# Reshaping an antibody against a DUF1330 protein

A glutamate on one of the target's helices meets three heavy-chain residues of the starting antibody Fv. The target is a DUF1330 domain-containing protein from Streptomycetaceae.

Target sequence: MPAYVIANITTLSENPDLAEYRRRAQATMDPFEGRFVIRGGKVDVREGGWHPVHLSVLEFPTGKHARDWLESPGYREILPLRASVETELVIVENP

Starting antibody: VH: EVQLVESGGGLIQPGGSLRLSCAASGFTFSSNIMSWVRQAPGKGLEWVSVIQTSGTTYYADSVKGRFTISRDNSKNTLYLQMSSLRAEDTAVYYCARFLFVYFDYWGQGTMVTVSS VL: DIQMTQSPFTLSASVGDRVTITCRASQSVKKLLNWYQQKPGKAPKLLIYAASNLYSGVPSRFSGSESGTDFTLTISSLQPEDFATYYCQQDSQYPSTFGQGTKVEIK

Here is the predicted structure of the unmutated complex.
Amino acid sequence: MPAYVIANITTLSENPDLAEYRRRAQATMDPFEGRFVIRGGKVDVREGGWHPVHLSVLEFPTGKHARDWLESPGYREILPLRASVETELVIVENP
Amino acid sequence: EVQLVESGGGLIQPGGSLRLSCAASGFTFSSNIMSWVRQAPGKGLEWVSVIQTSGTTYYADSVKGRFTISRDNSKNTLYLQMSSLRAEDTAVYYCARFLFVYFDYWGQGTMVTVSS
Amino acid sequence: DIQMTQSPFTLSASVGDRVTITCRASQSVKKLLNWYQQKPGKAPKLLIYAASNLYSGVPSRFSGSESGTDFTLTISSLQPEDFATYYCQQDSQYPSTFGQGTKVEIK
């Protein structure tokens, strides 16, 4: 059953490191069969207090694939590139 | 509020065994990488072990084969099973949460003394 | 394993001084170098992560920098609450390793 990683970068920033992070992210997901479904799409807030800024949705074959990706050496190598930007990140998977 | 509370420390003879516990609250325990870090009296910090959310574990060479890190996500508890204890294992043992690229929350520590 | 060599081991300073502590990694840690502060009888607290990023709530007098495998923690104007022991830590690979610590003492 697919799992989704939902990531919100909470600040608008022109940042070369963040651009490099985004450029390299897909390659880190490939061993785990991950892919972008939404890549920084336009956000239309309909109700509630949550106001995400740059929201991305990643799809993985299972929650295990998503968790293994987040903890993988390949992904950890690019994490410093987004260290200066505040990010909110969750995994959502079917029961 | 994030809280980590270690317990199970005490005095033990060399060669003995002891299990440490770390009770976690204030966050989704199953979603976090957890570690043990120790500090011998008057000495620096030494990383001991980590358990990833996948269940994958890693150990410092000084404890490999003698210590086992584990977790019970239904009880929000991290464990360190220590065996074949030596005098050099005498330390305060800290439970720490690893988030992103760093340890952001640490417990108060529990003292383990290995002495005849 | 990556060895972290921290210097000095002890540093005497006065309130208001600029304090510099260095940490050298035995190989590349890809900027995954953190700095922690520890006061006697307390658990460490995070100050700087990923070489140069200030953790939330940490005073701006703390800063971090790097050049290759050399890392520096700077306290621009030492305050009374800054007398403590400081540790660097790499987490670029397991086992994670700490420097030996630098005790900053009142002169």
């Amino acid at each position: 059953m697919p799992a989704y990683v939902i990531a919100n970068i909470t600040t608008l920033s022109e940042n070369p490191d963040l651009a490099e992070y985004r450029r390299r992210a897909q390659a880190t997901m490939d061993p785990f069969e991950g892919r972008f479904v939404i890549r920084g799409g336009k956000v239309d807030v309909r109700e509630g207090g949550w106001h995400p800024v740059h929201l991305s949705v990643l799809e993985f074959p299972t929650g295990k694939h998503a968790r293994d990706w987040l903890e993988s050496p390949g992904y950890r190598e690019i994490l410093p590139l987004r260290a200066s930007v505040e990010t909110e990140l969750v995994i959502v998977e079917n029961p | 509020e994030v809280q980590l509370v270690e317990s199970g420390g005490g005095l033990i003879q060399p060669g003995g065994s002891l299990r440490l516990s770390c009770a976690a609250s204030g966050f989704t325990f199953s979603s976090n990488i957890m570690s043990w870090v120790r500090q011998a009296p008057g000495k620096g910090l030494e990383w001991v072990s980590v358990i990833q959310t996948s269940g994958t574990t890693y150990y410092a060479d000084s404890v490999k084969g003698r210590f086992t890190i584990s977790r019970d996500n239904s009880k929000n508890t991290l464990y360190l099973q220590m065996s074949s204890l030596r005098a050099e294992d005498t330390a305060v043992y800290y439970c720490a949460r690893f988030l992103f690229v760093y340890f952001d929350y640490w417990g108060q520590g529990t003292m383990v003394t290995v002495s005849s | 394993d990556i060895q972290m060599t921290q210097s000095p081991f002890t540093l005497s300073a006065s309130v208001g001084d600029r304090v510099t502590i260095t940490c050298r990694a035995s190989q590349s840690v890809k900027k995954l170098l953190n700095w922690y502060q520890q006061k006697p009888g307390k658990a460490p607290k995070l100050l700087i992560y990923a070489a140069s990023n200030l953790y939330s709530g940490v005073p701006s007098r703390f800063s971090g920098s790097e050049s290759g495998t050399d890392f520096t923690l700077t306290i621009s104007s030492l305050q009374p609450e800054d007398f403590a022991t400081y540790y660097c830590q790499q987490d670029s690979q397991y086992p994670s390793t700490f420097g030996q610590g630098t005790k900053v003492e009142i002169k």

All structures and binding outcomes here are computer predictions, not measurements. Numbering runs sequentially along each chain, without an antibody scheme. Each step is compared with the parent sequence, the best design so far.

## Step 1: heavy-chain T to S at position 53, V to I at position 101

Problem: Heavy-chain T53 touches and hydrogen-bonds to target E71, while V101 rests on target L79. What follows from trimming the first and lengthening the second?

Solution: Predicted affinity rises, and both substitutions are kept. S53 preserves the hydrogen bonds, and I101 still meets L79. Isoleucine may bury more nonpolar surface, but neither change is tested alone.

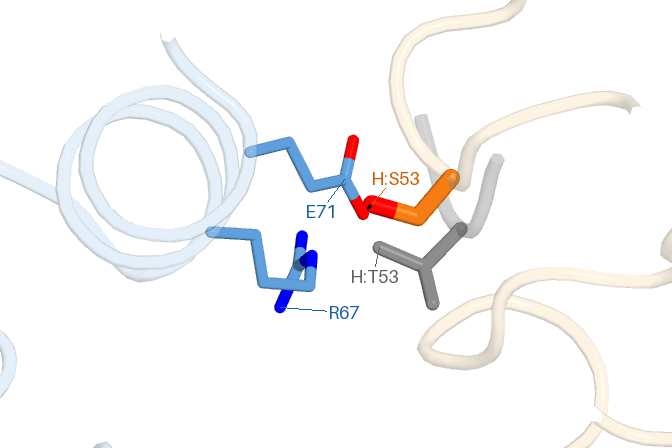
Heavy-chain T to S at position 53, with the old side chain gray, the new one orange and target R67 and E71 blue. In every panel, a dashed line is a polar contact in that particular model; the text counts only contacts that most of the models share.

## Step 2: heavy-chain S to A at position 53; light-chain L to Y at position 32

Problem: Heavy-chain S53 hydrogen-bonds to target E71, and light-chain L32 lies against target P80. How do alanine and tyrosine compare?

Solution: Predicted affinity is far lower, and no reliable complex emerges. The missing hydroxyl, the bulky ring or both could be responsible.

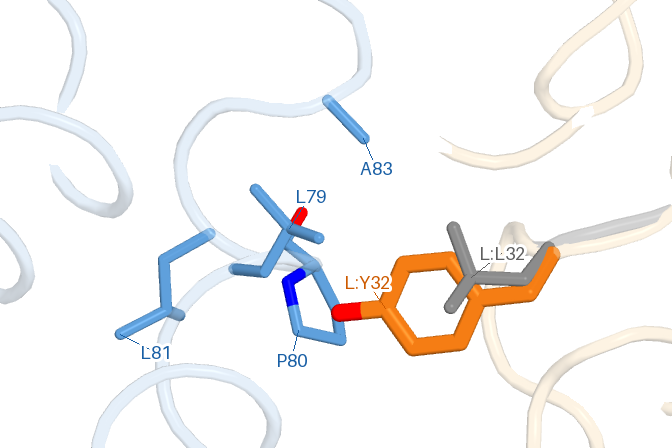
Light-chain L to Y at position 32, overlaid on the parent pose near target L79, P80, L81 and A83.

## Step 3: heavy-chain S to K at position 53, S to N at position 54; light-chain K to Q at position 30

Problem: Both heavy-chain serines hydrogen-bond to target E71, and light-chain K30 touches target P80. What do lysine, asparagine and glutamine do here?

Solution: Predicted affinity falls sharply, leaving the antibody's placement uncertain. Longer side chains may crowd E71, though the light-chain change could also contribute.

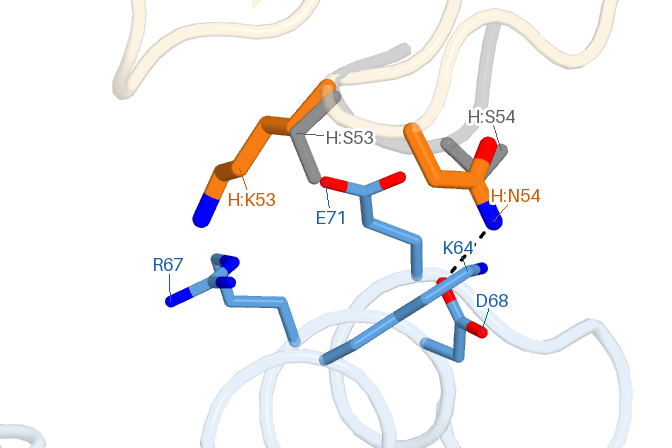
Heavy-chain S to K at position 53 and S to N at position 54, near target K64, R67, D68 and E71.

## Step 4: heavy-chain I to T at position 33

Problem: Heavy-chain I33 leans on target E71. What happens with a smaller, polar threonine?

Solution: Predicted affinity is much lower, with no dependable structure. Glutamate has a nonpolar stem beneath its charged tip, which isoleucine probably covers better.

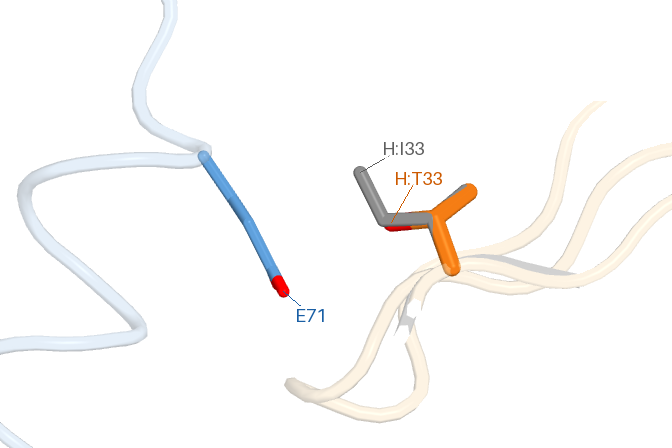
Heavy-chain I to T at position 33, overlaid on the parent pose beside target E71.

## Step 5: heavy-chain I to G at position 101

Problem: Heavy-chain I101 sits against target L79. What is the effect of glycine?

Solution: Predicted affinity falls steeply, and the binding arrangement is unresolved. Removing the side chain likely sacrifices hydrophobic contact with L79 and may loosen the CDR-H3 loop.

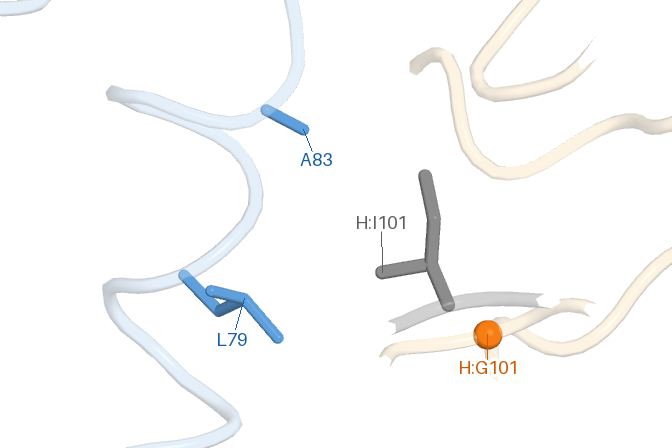
Heavy-chain I to G at position 101, overlaid on the parent pose near target L79 and A83.

## Step 6: heavy-chain Q to D at position 52

Problem: Heavy-chain Q52 contacts target E71. How does aspartate fare there?

Solution: The variant has far lower predicted affinity and no trustworthy pose. A shorter, negative side chain plausibly repels the glutamate that neutral glutamine can rest against.

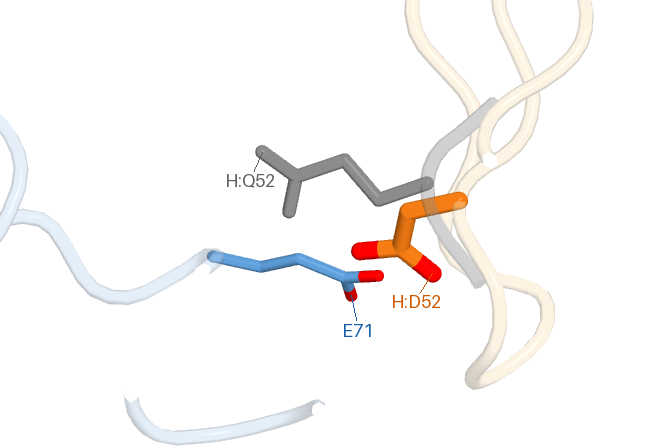
Heavy-chain Q to D at position 52, beside target E71.

## Step 7: heavy-chain Q to L at position 52; light-chain L to W at position 32

Problem: Heavy-chain Q52 meets target E71, and light-chain L32 meets target P80. What do leucine and tryptophan bring?

Solution: They bring a large fall in predicted affinity, and contacts cannot be reliably assigned. Leucine offers E71 no polar partner, and tryptophan may be too large; either could explain it.

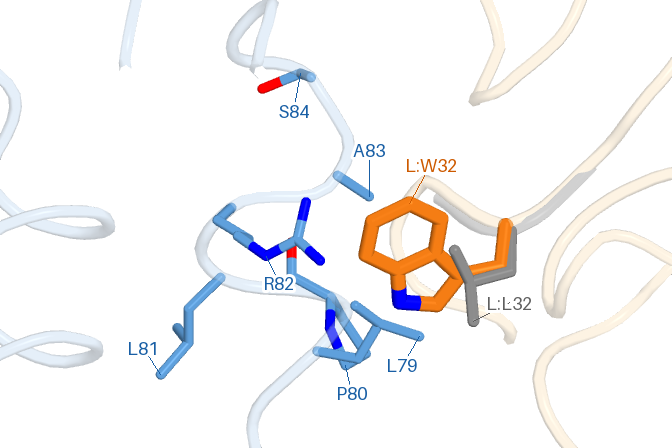
Light-chain L to W at position 32, overlaid on the parent pose along target L79 through S84.

## Step 8: light-chain L to F at position 32, Y to P at position 94

Problem: Light-chain L32 touches target P80, while Y94 lies against target R76. What if they become phenylalanine and proline?

Solution: Predicted affinity is much lower, without a convincing complex. Proline may distort CDR-L3, or phenylalanine may crowd P80. All three aromatics tried at position 32 accompany large losses, but always alongside another substitution.

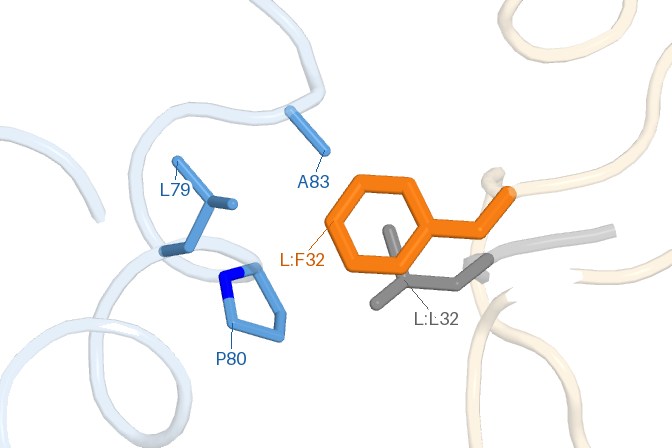
Light-chain L to F at position 32, near target L79, P80 and A83.

## Step 9: light-chain Y to W at position 49

Problem: Light-chain Y49, a framework residue, only grazes target A83 in the parent sequence. What does tryptophan change?

Solution: Predicted affinity falls. W49 makes equally faint contact with A83, while heavy-chain S31 gains contact with target R67. These contacts do not explain the loss.

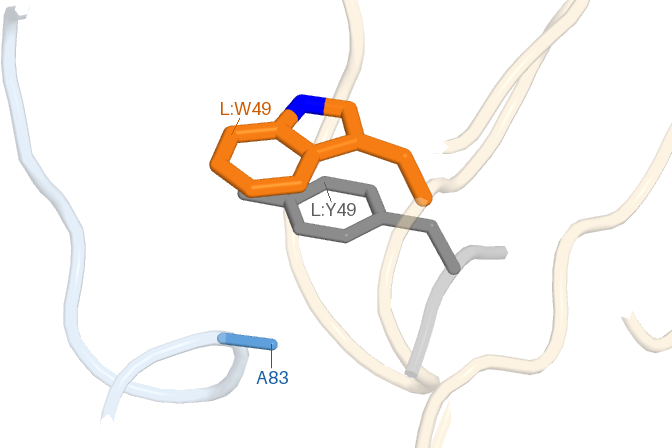
Light-chain Y to W at position 49, beside target A83.

## Step 10: heavy-chain Q to F at position 52; light-chain K to D at position 30

Problem: Heavy-chain Q52 rests on target E71, and light-chain K30 on target P80. What comes of a ring at the first and reversed charge at the second?

Solution: Predicted affinity falls a long way, and the pose is uncertain. Phenylalanine may crowd E71, while aspartate may repel target E77, the salt-bridge partner of K30 in the starting design.

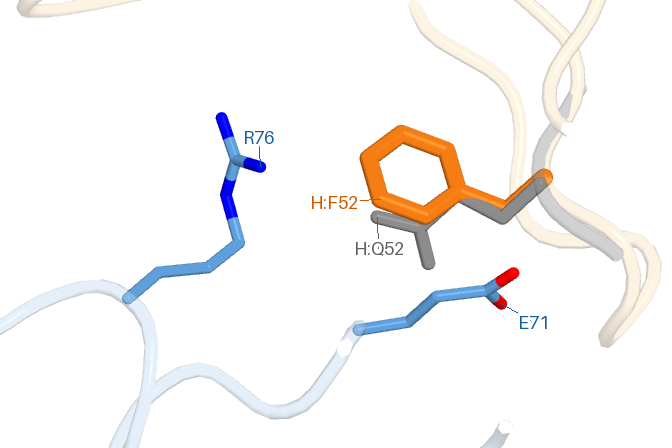
Heavy-chain Q to F at position 52, near target E71 and R76.

## Step 11: heavy-chain F to L at position 100; light-chain S to Y at position 92

Problem: Heavy-chain F100 contacts target L79, R82 and A83, while light-chain S92 just brushes target R76. How do leucine and tyrosine perform?

Solution: Predicted affinity is higher, and both enter the parent sequence. L100 keeps the L79 contact and adds a backbone hydrogen bond to R76, while Y92 settles against target P80. Heavy-chain S31 now touches and hydrogen-bonds to target R67, and light-chain K31 reaches target S84. Aromatic rings often pair well with proline, which may help, although the two substitutions cannot be separated.

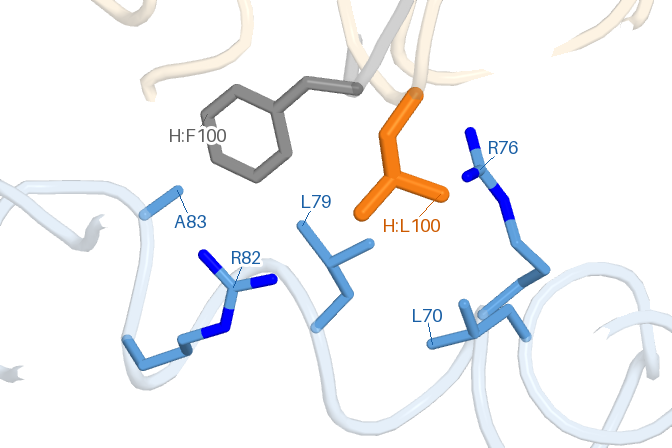
Heavy-chain F to L at position 100, among target L70, R76, L79, R82 and A83.

## Step 12: heavy-chain S to D at position 31

Problem: Heavy-chain S31 touches and hydrogen-bonds to target R67. What does a negative charge do here?

Solution: Predicted affinity rises, so D31 is carried forward. It forms a salt bridge with R67, which probably outweighs the like charge of nearby target E93. At target A83, light-chain K31 gains contact, while light-chain A50 loses contact and N53 loses a hydrogen bond.

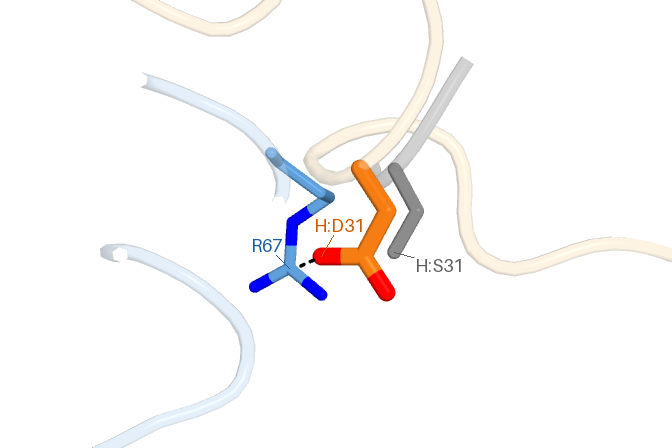
Heavy-chain S to D at position 31, beside target R67.

## Step 13: heavy-chain I to V at position 33, S to T at position 54

Problem: Heavy-chain I33 touches target E71, and the S54 backbone hydrogen-bonds to it. What if the first loses a carbon and the second gains one?

Solution: Predicted affinity is far lower. V33 still touches E71, but T54 contacts target D68 and no longer bonds to E71. That lost bond or valine's shorter reach may be responsible.

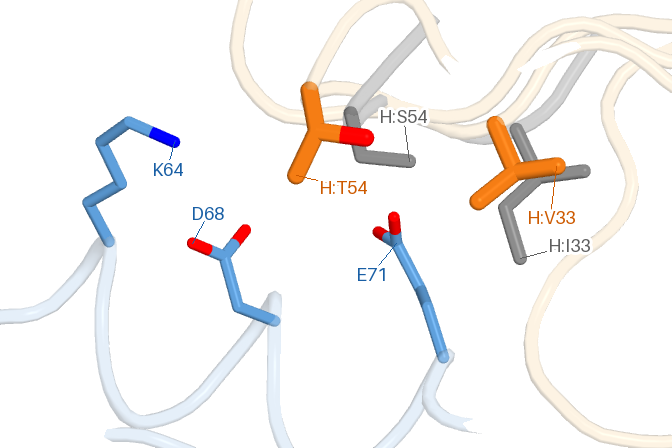
Heavy-chain S to T at position 54 and I to V at position 33, near target K64, D68 and E71.

## Step 14: heavy-chain S to K at position 53; light-chain K to L at position 30

Problem: Heavy-chain S53 hydrogen-bonds to target E71, and light-chain K30 contacts target P80. What results from lysine and leucine, respectively?

Solution: Predicted affinity falls sharply, with no reliable pose. Although lysine complements the charge of E71, it probably cannot reproduce a short hydroxyl's geometry. Leucine's share is unknown.

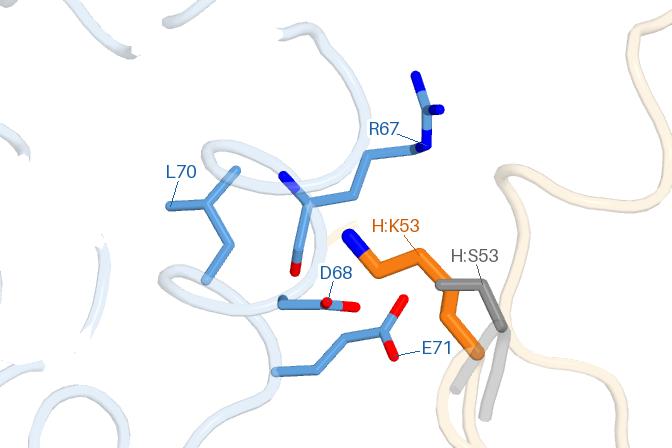
Heavy-chain S to K at position 53, overlaid on the parent pose near target R67, D68, L70 and E71.

## Step 15: heavy-chain D to Q at position 31, Q to R at position 52; light-chain N to R at position 53

Problem: Heavy-chain D31 pairs with target R67, Q52 touches target E71 and hydrogen-bonds to its backbone, and light-chain N53 meets target E86. How does a more positive combination fare?

Solution: Predicted affinity is lower. Q31 touches R67 without a salt bridge; R52 forms one with E71 but approaches positive target R76. Light-chain R53 contacts target V85 and E86 and bonds to the S84 backbone. Heavy-chain S54 and L100 lose backbone hydrogen bonds, while light-chain D91 gains one. The losses and repulsion seemingly outweigh the gains.

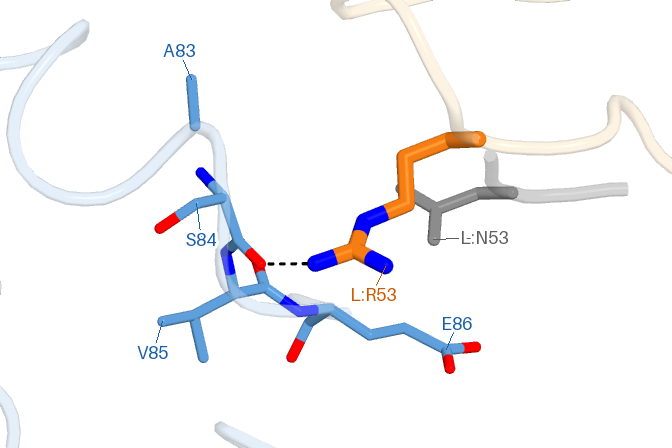
Light-chain N to R at position 53, along target A83 through E86.

## Step 16: heavy-chain N to K at position 32, S to T at position 53; light-chain A to T at position 51

Problem: Heavy-chain S53 hydrogen-bonds to target E71, whereas heavy-chain N32 and light-chain A51 lack persistent target contacts. What do a lysine and two threonines change?

Solution: Predicted affinity rises, and all three are kept. T53 retains both hydrogen bonds and also presses against E71; K32 and T51 make no lasting contact. Light-chain A50 replaces light-chain K31 and L32 against target A83. Threonine's methyl may help, but step 1 improved while removing it, so indirect effects of the other substitutions are also plausible.

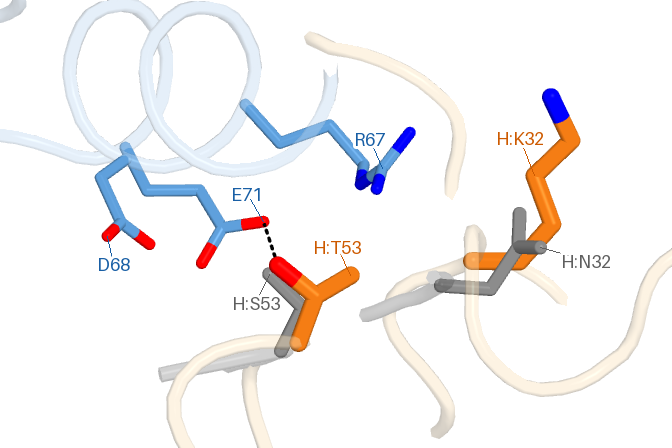
Heavy-chain S to T at position 53 and N to K at position 32, with target R67, D68 and E71.

## Step 17: heavy-chain T to L at position 53

Problem: Heavy-chain T53 hydrogen-bonds to target E71 through both backbone and side chain. What happens with leucine?

Solution: Predicted affinity is much lower. L53 touches target R67 and E71 and keeps only the backbone bond, while heavy-chain Q52 loses its E71 contact. The missing hydroxyl is the likely cause, consistent with the alanine and lysine variants.

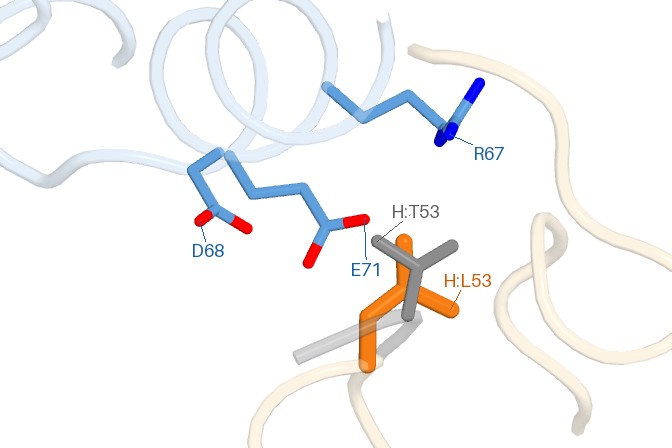
Heavy-chain T to L at position 53, near target R67, D68 and E71.

## What this target wants from a binder

The best design comes from step 16, with far higher predicted affinity than the start and a confidently modelled interface. It carries new heavy-chain D31, K32, L100 and I101 and light-chain T51 and Y92, with heavy-chain T53 restored.

Final antibody: VH: EVQLVESGGGLIQPGGSLRLSCAASGFTFSDKIMSWVRQAPGKGLEWVSVIQTSGTTYYADSVKGRFTISRDNSKNTLYLQMSSLRAEDTAVYYCARFLLIYFDYWGQGTMVTVSS VL: DIQMTQSPFTLSASVGDRVTITCRASQSVKKLLNWYQQKPGKAPKLLIYATSNLYSGVPSRFSGSESGTDFTLTISSLQPEDFATYYCQQDYQYPSTFGQGTKVEIK

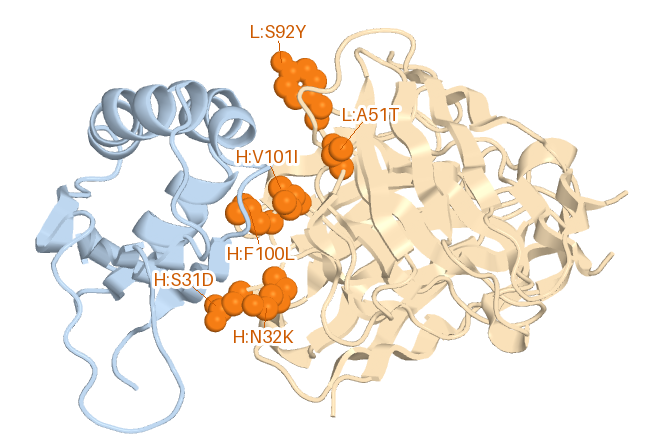
The final complex, with the target pale blue, the antibody pale orange and side chains that differ from the start as orange spheres.

Around target E71, the predictions favor heavy-chain isoleucine at 33, neutral glutamine at 52 and a small hydroxyl side chain at 53. They favor an acid at heavy-chain 31 for target R67, and aliphatic residues at heavy-chain 100 and 101 for target L79. In the best model, light-chain Y92 and K30 cover target P80, and light-chain D91, never varied, forms a salt bridge with target R76.

The predictions disfavor losing the hydroxyl at heavy-chain 53, aspartate at 52, threonine at 33 and glycine at 101. On the light chain, they argue against tryptophan at 49 and, less conclusively, aromatic rings at 32.